Scientist: The target is a C2 domain-containing protein from the spider Trichonephila. The chemical problem is a mixed surface: strands and loops put greasy and aromatic side chains right beside arginine, lysine, aspartate and histidine. A binder has to bury carbon there without stranding charge. What are we starting from?

Target sequence: MGRIFFVVYYENQEEKLHLFIKEVAFIQGRTGVTKIRNPFIRIYLLPQGKIFATTKVHFETLSPEYNEKFSEKILYHELEKTFLRFLLCDKMDDETYVSFGHVTVPLTEKNMRRNKMTWRDFERH

Starting binder: QLSSASSAFYQSLKQRQENVFDDFLQAFEQLQQEAQAQGGGSSGNQQEEYAELLKNFDSKMVAVEQEFQKFIEAELAAEKKKKKKKKKQ

In silico complex, binder last:
């Protein structure tokens, strides 16, 4: 459904989770009436279900390049219980959007390296 | 722009989505409390239970998101038809 390229890491001294979203590639277009999308990413912290960040909307593209950086304070012991959920969304009008893919990443040491661009494929809805 | 009926349906889907998040949080917290009562260690069974909760959450969220997509695509198609009729007049 699409491939997200990102870097995620934890900064111990400031107790911050850092996320850099580079781009999403290979987005499948809409079925039916219109084929091109207005993609953006909503990022949740699970299990709480709270929004961590939302990227800007890119219009009329299937390969948006975001280059957006986000950070939030989180205690290390809470980090071990936390998942990042990326929700691939399509802006339909000023007040509505749909999500059409997701991927959930556990915040383990294996998945968090400051200088490593990682990628995941979205699971289709 | 959504009609009043379409807006109400859209909001009901948003409410269903929030309910799925809330149910997941409650189940997750219950599993954590059970793990703490049993000595605080994470066992293989505990990790499988968390994975199953996440799988259940994903399945329920996908169902809601599919309803969102079907609804919005139908609304956009209807709006395009209305705009074509106005241009012909």
């Amino acid at each position: 459904m699409g491939r997200i390229f990102f870097v995620v890491y934890y900064e111990n001294q400031e107790e911050k989770l850092h996320l850099f979203i580079k781009e999403v590639a290979f987005i499948q277009g809409r079925t039916g009436v219109t084929k091109i999308r207005n993609p953006f990413i909503r990022i949740y912290l699970l299990p709480q279900g709270k929004i961590f960040a939302t990227t800007k909307v890119h219009f009329e593209t299937l390969s948006p390049e975001y280059n957006e950086k986000f950070s939030e304070k989180i205690l290390y012991h809470e980090l071990e219980k936390t998942f990042l959920r990326f929700l691939l969304c399509d802006k339909m009008d000023d007040e509505t959007y749909v999500s059409f893919g997701h991927v959930t990443v556990p915040l383990t040491e294996k998945n968090m390296r400051r200088n490593k661009m990682t990628w995941r494929d979205f699971e289709r809805h | 722009q959504l009609s009043s009926a379409s807006s109400a349906f859209y909001q009901s889907l948003k409410q269903r989505q929030e309910n799925v998040f809330d149910d997941f949080l409650q189940a997750f917290e219950q599993l954590q409390q059970e793990a703490q009562a049993q000595g605080g260690g994470s066992s293989g069974n505990q990790q499988e239970e968390y994975a199953e909760l996440l799988k259940n959450f994903d399945s329920k969220m996908v169902a809601v998101e599919q309803e969102f997509q079907k609804f919005i695509e139908a609304e956009l198609a209807a709006e395009k038809k209305k705009k074509k009729k106005k241009k012909k007049q």

Colleague: It's an 89-residue minibinder that uses two helices. In helix 1, Phe21, Phe24 and Phe28 lie over the target's Tyr44, Leu46, Pro47 and Gly49. In helix 2, Asp58 pairs with the target's Arg85, Glu65 reaches Ser99 and His125, and Ile72 covers Met92, Thr96 and Val98. Structures and outcomes alike are computed: what each sequence change does is inferred from how a structure prediction model scores the interface, not from any measurement.

Scientist: Take the first mutant, F28V/D58T/I72S. Is it something I'd regret ordering, binding-wise?

Colleague: Probably; predicted binding gets far worse, so the starting design stays the reference. Phe28 sits on the target's Pro47, Asp58 makes a salt bridge with Arg85, and Ile72 packs against Met92, Thr96 and Val98. With all three replaced, the model finds no docking it trusts. The edits trim an aromatic ring, remove a charge and swap a greasy side chain for a small polar one, which plausibly hurts, but the trio can't say which matters most.

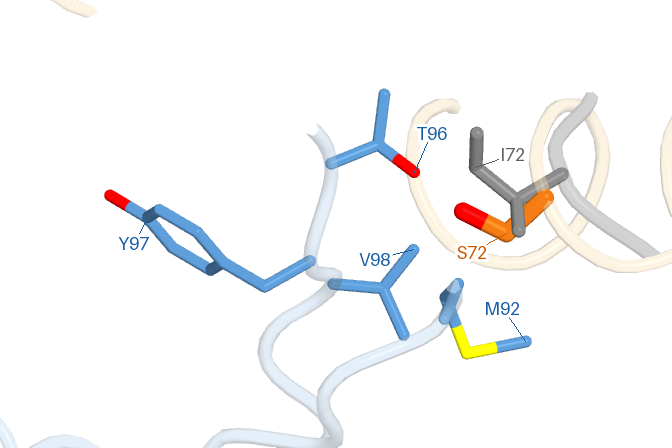
Close-up of I72S laid onto the earlier design's pose, with the old side chain in gray, the new one in orange and the target's Met92, Thr96, Tyr97 and Val98 in blue. Each close-up shows one of several predicted models, with close polar atoms joined by dashes; a bond that most other predictions lack is treated as absent in the text.

Scientist: So if I introduce F21S, does binding go down?

Colleague: Yes, it drops a long way in the predictions, and the reference stands. Phe21, in helix 1, covers the target's Tyr44, Leu46 and Gly49. With serine there, the predicted complex loses its definition. This is a single edit, so the loss belongs to it. Serine is small and polar, and probably can't replace the ring's greasy contact.

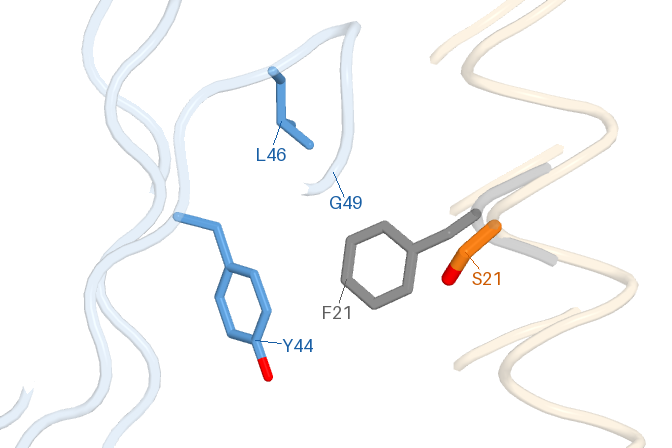
Close-up of F21S laid onto the earlier design's pose, with the target's Tyr44, Leu46 and Gly49.

Scientist: Is the Q69N variant a poorer binder of the target than the reference?

Colleague: No, it is predicted to be a better binder, and it becomes the new reference. Gln69, in helix 2, only grazes the target's Val98, Ser99 and Phe100. Asn69 packs against Val98 and hydrogen-bonds to the backbone of Ser99. The shorter amide seems to suit this spot. Contacts shift elsewhere too: Leu54 now meets the target's Phe83, while Tyr10 and Lys14 lose their hold on Thr96 and Tyr97.

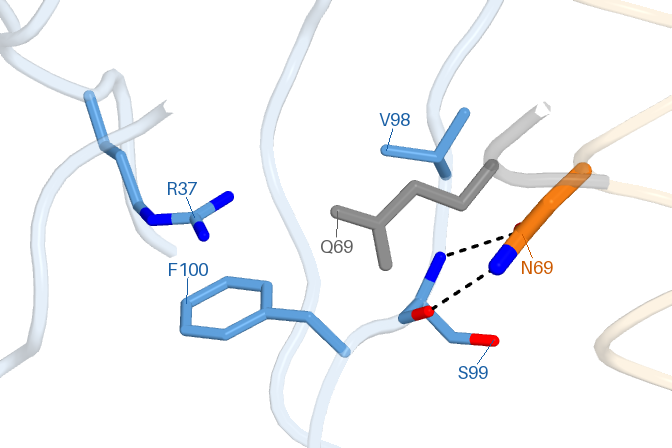
Close-up of Q69N with the target's Arg37, Val98, Ser99 and Phe100.

Scientist: True or false: relative to the reference, F21Q would favor binding to the target.

Colleague: False; it is predicted to disfavor binding, and strongly. The reference is unchanged. Phe21's contacts with the target's Tyr44, Leu46 and Gly49 are no longer modelled with any confidence. Glutamine is longer than serine but still polar, so size alone probably doesn't rescue this position.

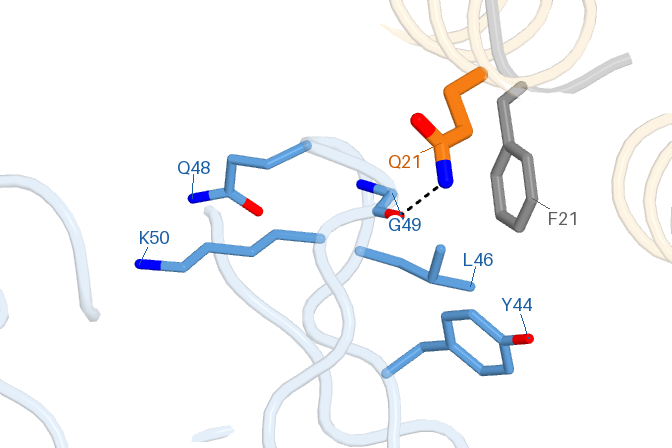
Close-up of F21Q with the target's Tyr44, Leu46, Gln48, Gly49 and Lys50.

Scientist: Say whether F21Y/D58E/I72L raises binding.

Colleague: It doesn't; predicted binding falls far below the reference, which we keep. Yet much of the contact survives. Tyr21 still covers the target's Tyr44, Leu46 and Gly49, and Glu58 keeps the salt bridge with Arg85 and adds a hydrogen bond to Thr104. Leu72 holds Val98 but loses Thr96. Away from the edits, Phe28 loses Phe83, Gln32 loses Lys81 and Met61 loses Arg85. Those losses may contribute, but no single edit can be blamed.

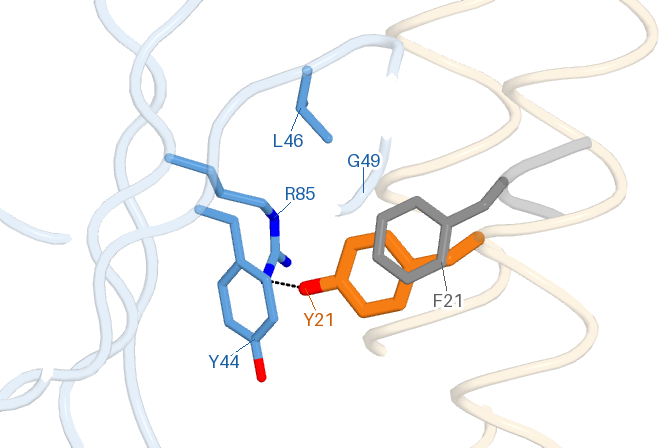
Close-up of F21Y with the target's Tyr44, Leu46, Gly49 and Arg85.

Scientist: Is F21A something I'd regret ordering, binding-wise?

Colleague: Probably; predicted binding gets far worse, and the reference holds. Ala21 still touches the target's Gly49, but Tyr44 and Leu46 lose their partner. Alanine isn't polar, so the likely problem is lost size: a methyl group covers much less than a phenyl ring.

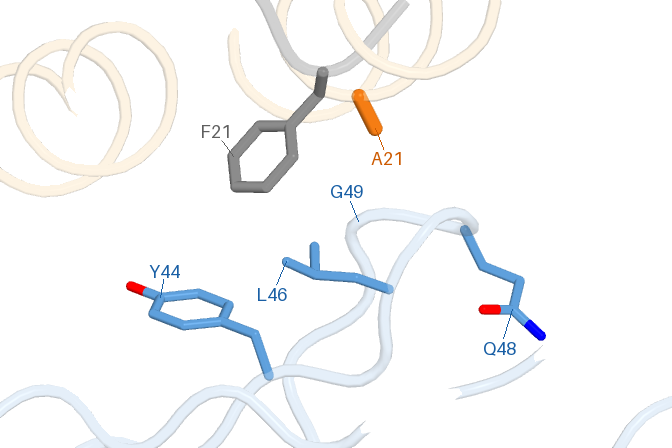
Close-up of F21A with the target's Tyr44, Leu46, Gln48 and Gly49.

Scientist: So if I introduce L54S, does binding go down?

Colleague: Yes, it drops in the predictions, plainly though not drastically, and the reference stays. Leu54, in helix 2, packs against the target's Phe83 and Thr104. Ser54 leaves Phe83 and makes only marginal contact with Thr104. Asp58 picks up His102 and a hydrogen bond to Thr104, but that doesn't make up the difference. Beside a phenylalanine, a small polar side chain is probably a weak substitute for a greasy one.

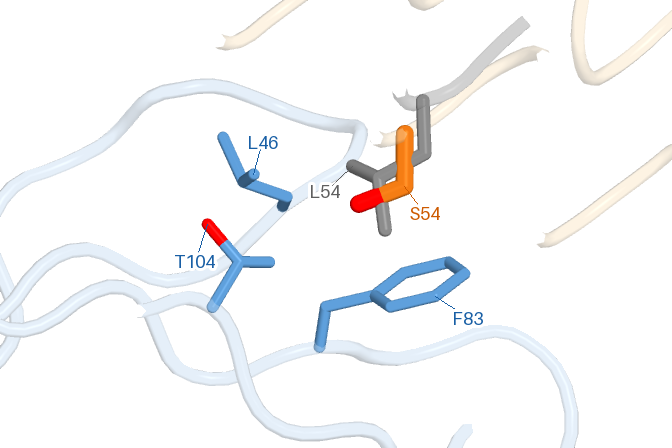
Close-up of L54S with the target's Leu46, Phe83 and Thr104.

Scientist: Is the N69D variant a poorer binder of the target than the reference?

Colleague: Yes, a far poorer binder by prediction, so Asn69 stays in the reference. Asn69 packs against the target's Val98 and hydrogen-bonds to the backbone of Ser99; with Asp69, the model commits to no pose. The two side chains are almost the same size, so the added negative charge is the likelier culprit.

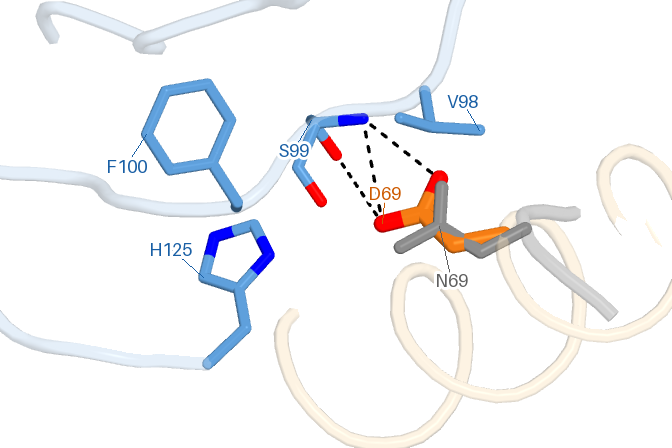
Close-up of N69D with the target's Val98, Ser99, Phe100 and His125.

Scientist: True or false: relative to the reference, E65R would favor binding to the target.

Colleague: False; it is predicted to disfavor binding by a wide margin, and the reference remains. Glu65, in helix 2, makes a salt bridge with the target's Arg85 and packs against Leu87 and His125. Arg65 gives no reliable pose. It would put positive charge where the target already has an arginine, so repulsion is a reasonable inference.

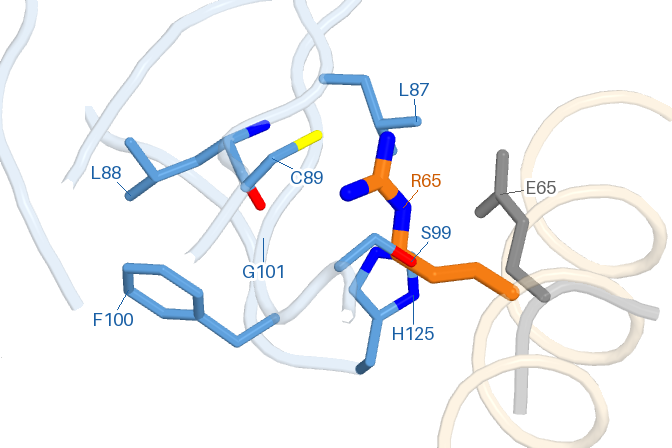
Close-up of E65R laid onto the earlier design's pose, with the target's Leu87, Leu88, Cys89, Ser99, Phe100, Gly101 and His125.

Scientist: Say whether Y50K/L54V/E73L raises binding.

Colleague: It does, by prediction, and this mutant becomes the new reference. All three edits are in helix 2. Tyr50 has no steady partner, and Lys50 only skims the target's Glu80. Val54 keeps Leu54's contacts with Phe83 and Thr104. Glu73 has no steady contact, whereas Leu73 packs against Val98. Asp58 also gains His102 and a hydrogen bond to Thr104. Greasy contact at 73 may help, but the edits came together and the credit can't be divided.

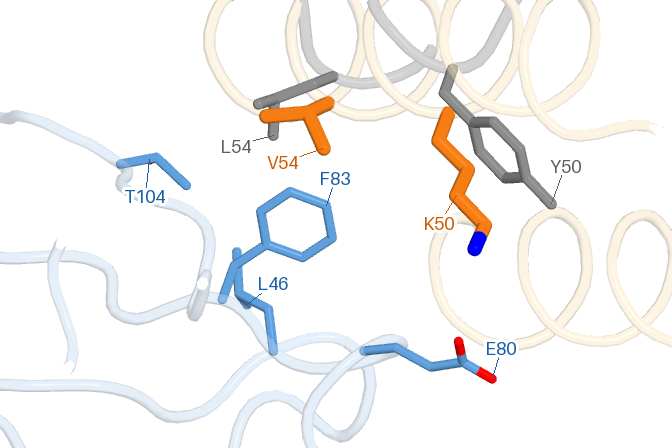
Close-up of L54V and Y50K with the target's Leu46, Glu80, Phe83 and Thr104.

Scientist: Is A51M something I'd regret ordering, binding-wise?

Colleague: Not really; predicted binding is about unchanged, so the reference isn't replaced. Ala51, in helix 2, has no steady target contact, while Met51 reaches the target's Phe83. That extra contact brings no predicted gain, and the contacts don't say why.

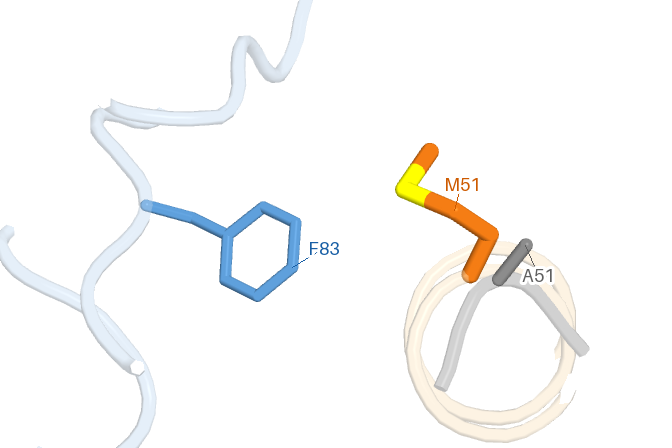
Close-up of A51M with the target's Phe83.

Scientist: So if I introduce F21L/F24T/F28M, does binding go down?

Colleague: Yes, it drops sharply in the predictions, and the reference is kept. The three phenylalanines cover a run of the target from Tyr44 to Gly49, and Phe28 also meets Lys81 and Phe83. With all three gone, the docking is no longer predicted with confidence. Losing three aromatic rings at once is the likely reason, though the shares of each can't be separated.

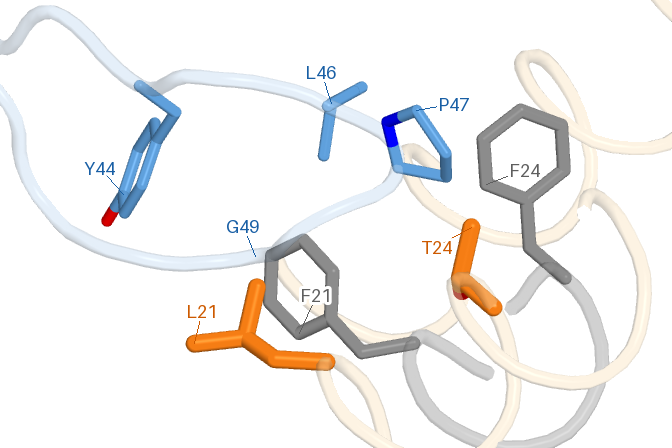
Close-up of F21L and F24T with the target's Tyr44, Leu46, Pro47 and Gly49.

Scientist: Is the N69D variant, now built on the newer reference, a poorer binder of the target?

Colleague: Yes, a poorer binder by prediction, though the drop is smaller than on the earlier background. Asn69 stays. This time Asp69 keeps both the packing on the target's Val98 and the hydrogen bond to the backbone of Ser99. What disappears is Glu65's hydrogen bond to His125. That may be part of the cost, but the contacts at 69 itself don't explain it.

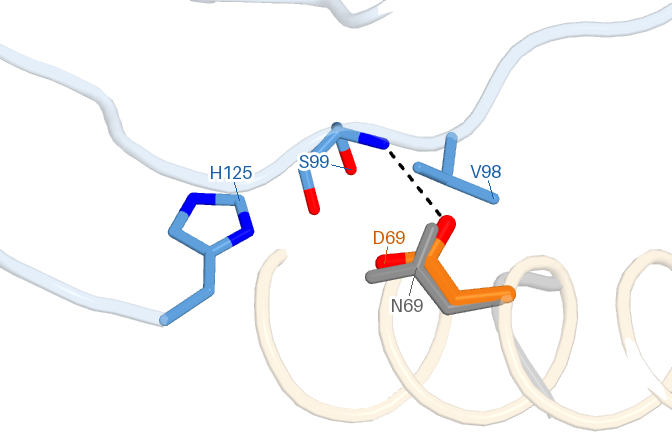
Close-up of N69D with the target's Val98, Ser99 and His125.

Scientist: True or false: relative to the reference, Q17F/F28M/E65M would favor binding to the target.

Colleague: False; it is predicted to disfavor binding heavily, and the reference stands. Gln17 has no steady contact to lose. Phe28 packs against the target's Pro47, Lys81 and Phe83, and Glu65 holds Arg85 by a salt bridge and His125 by a hydrogen bond. The mutant has no dependable pose. Met65 can't pair with Arg85, which probably hurts, but the other edits may share the blame.

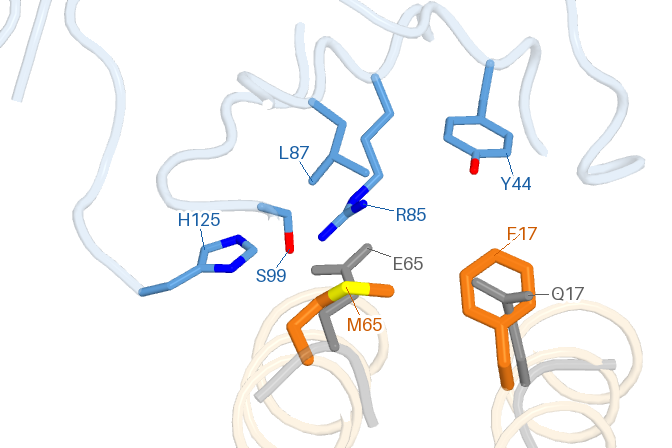
Close-up of E65M and Q17F laid onto the earlier design's pose, with the target's Tyr44, Arg85, Leu87, Ser99 and His125.

Scientist: Say whether E79R raises binding.

Colleague: It doesn't; predicted binding is essentially flat, and the reference keeps Glu79. That glutamate, late in helix 2, sits near the target's Asp93, like charge beside like. Arg79 turns this into a salt bridge, yet nothing is gained overall. Perhaps the pair is too exposed to water to count for much.

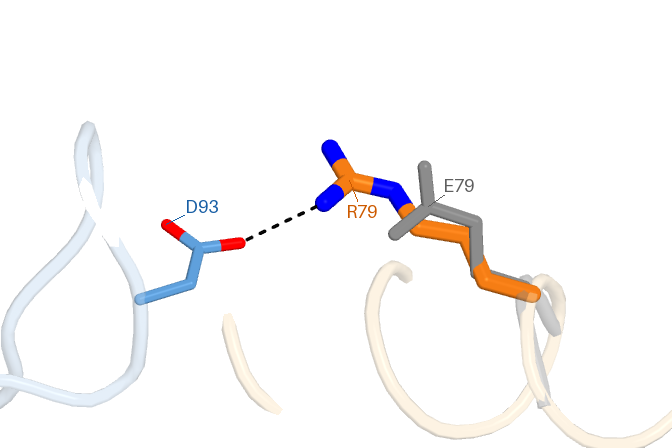
Close-up of E79R with the target's Asp93.

Scientist: Is Q32V/Q38A/K80R something I'd regret ordering, binding-wise?

Colleague: Not really; predicted binding is about the same, and the reference is retained. Val32 packs against the target's Lys81 just as Gln32 does. Positions 38 and 80 have no steady target contact before or after, which fits the flat result.

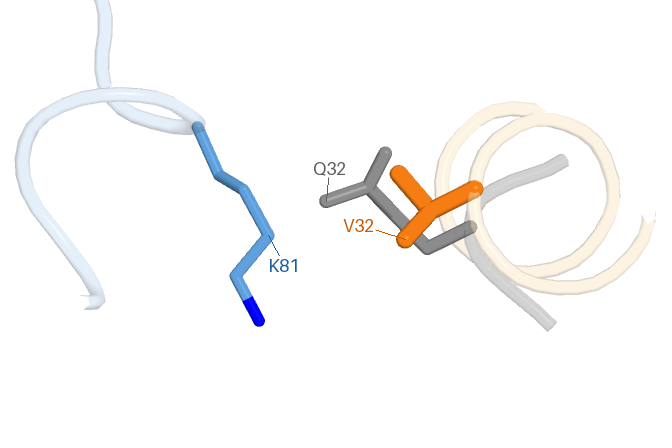
Close-up of Q32V with the target's Lys81.

Scientist: So which design comes out on top?

Colleague: The reference carrying Q69N and Y50K/L54V/E73L. It is predicted to be far better than the start, with a confidently modelled interface.

Final binder: QLSSASSAFYQSLKQRQENVFDDFLQAFEQLQQEAQAQGGGSSGNQQEEKAELVKNFDSKMVAVEQEFNKFILAELAAEKKKKKKKKKQ

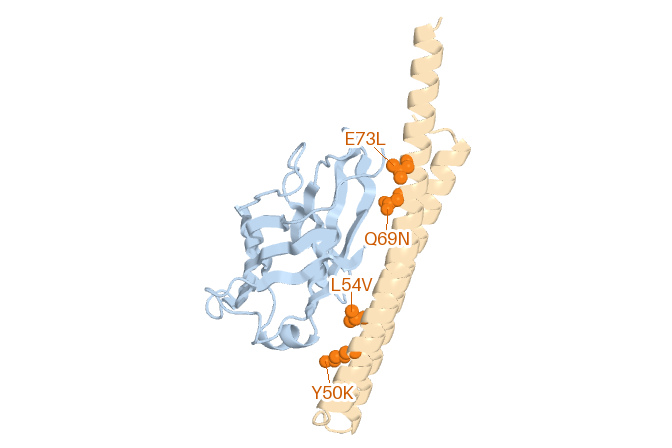
The whole final complex, with the target in pale blue, the binder in pale orange and the side chains that differ from the start as orange spheres.

Scientist: What does this target want from a binder?

Colleague: The predictions favor phenylalanine at 21, against the target's Tyr44, Leu46 and Gly49: serine, glutamine and alanine each cost a lot on their own. Tyrosine and leucine were tried there only in company, so they remain open. Phe24 and Phe28 look worth keeping, but they too were changed only in groups.

In helix 2, they favor glutamate at 65, facing Arg85 and His125, and above all no positive charge there. Asp58 also pairs with Arg85, though its replacements always came with other edits. At 69, asparagine is favored over both glutamine and aspartate. Position 54 wants a greasy side chain against Phe83, not serine; leucine and valine both make the contact. Isoleucine at 72 and leucine at 73 cover Val98, with their separate worth unproven.

Avoid small or polar replacements under the aromatic patch, and don't count on an added contact to help: A51M and E79R each gain one with no predicted benefit.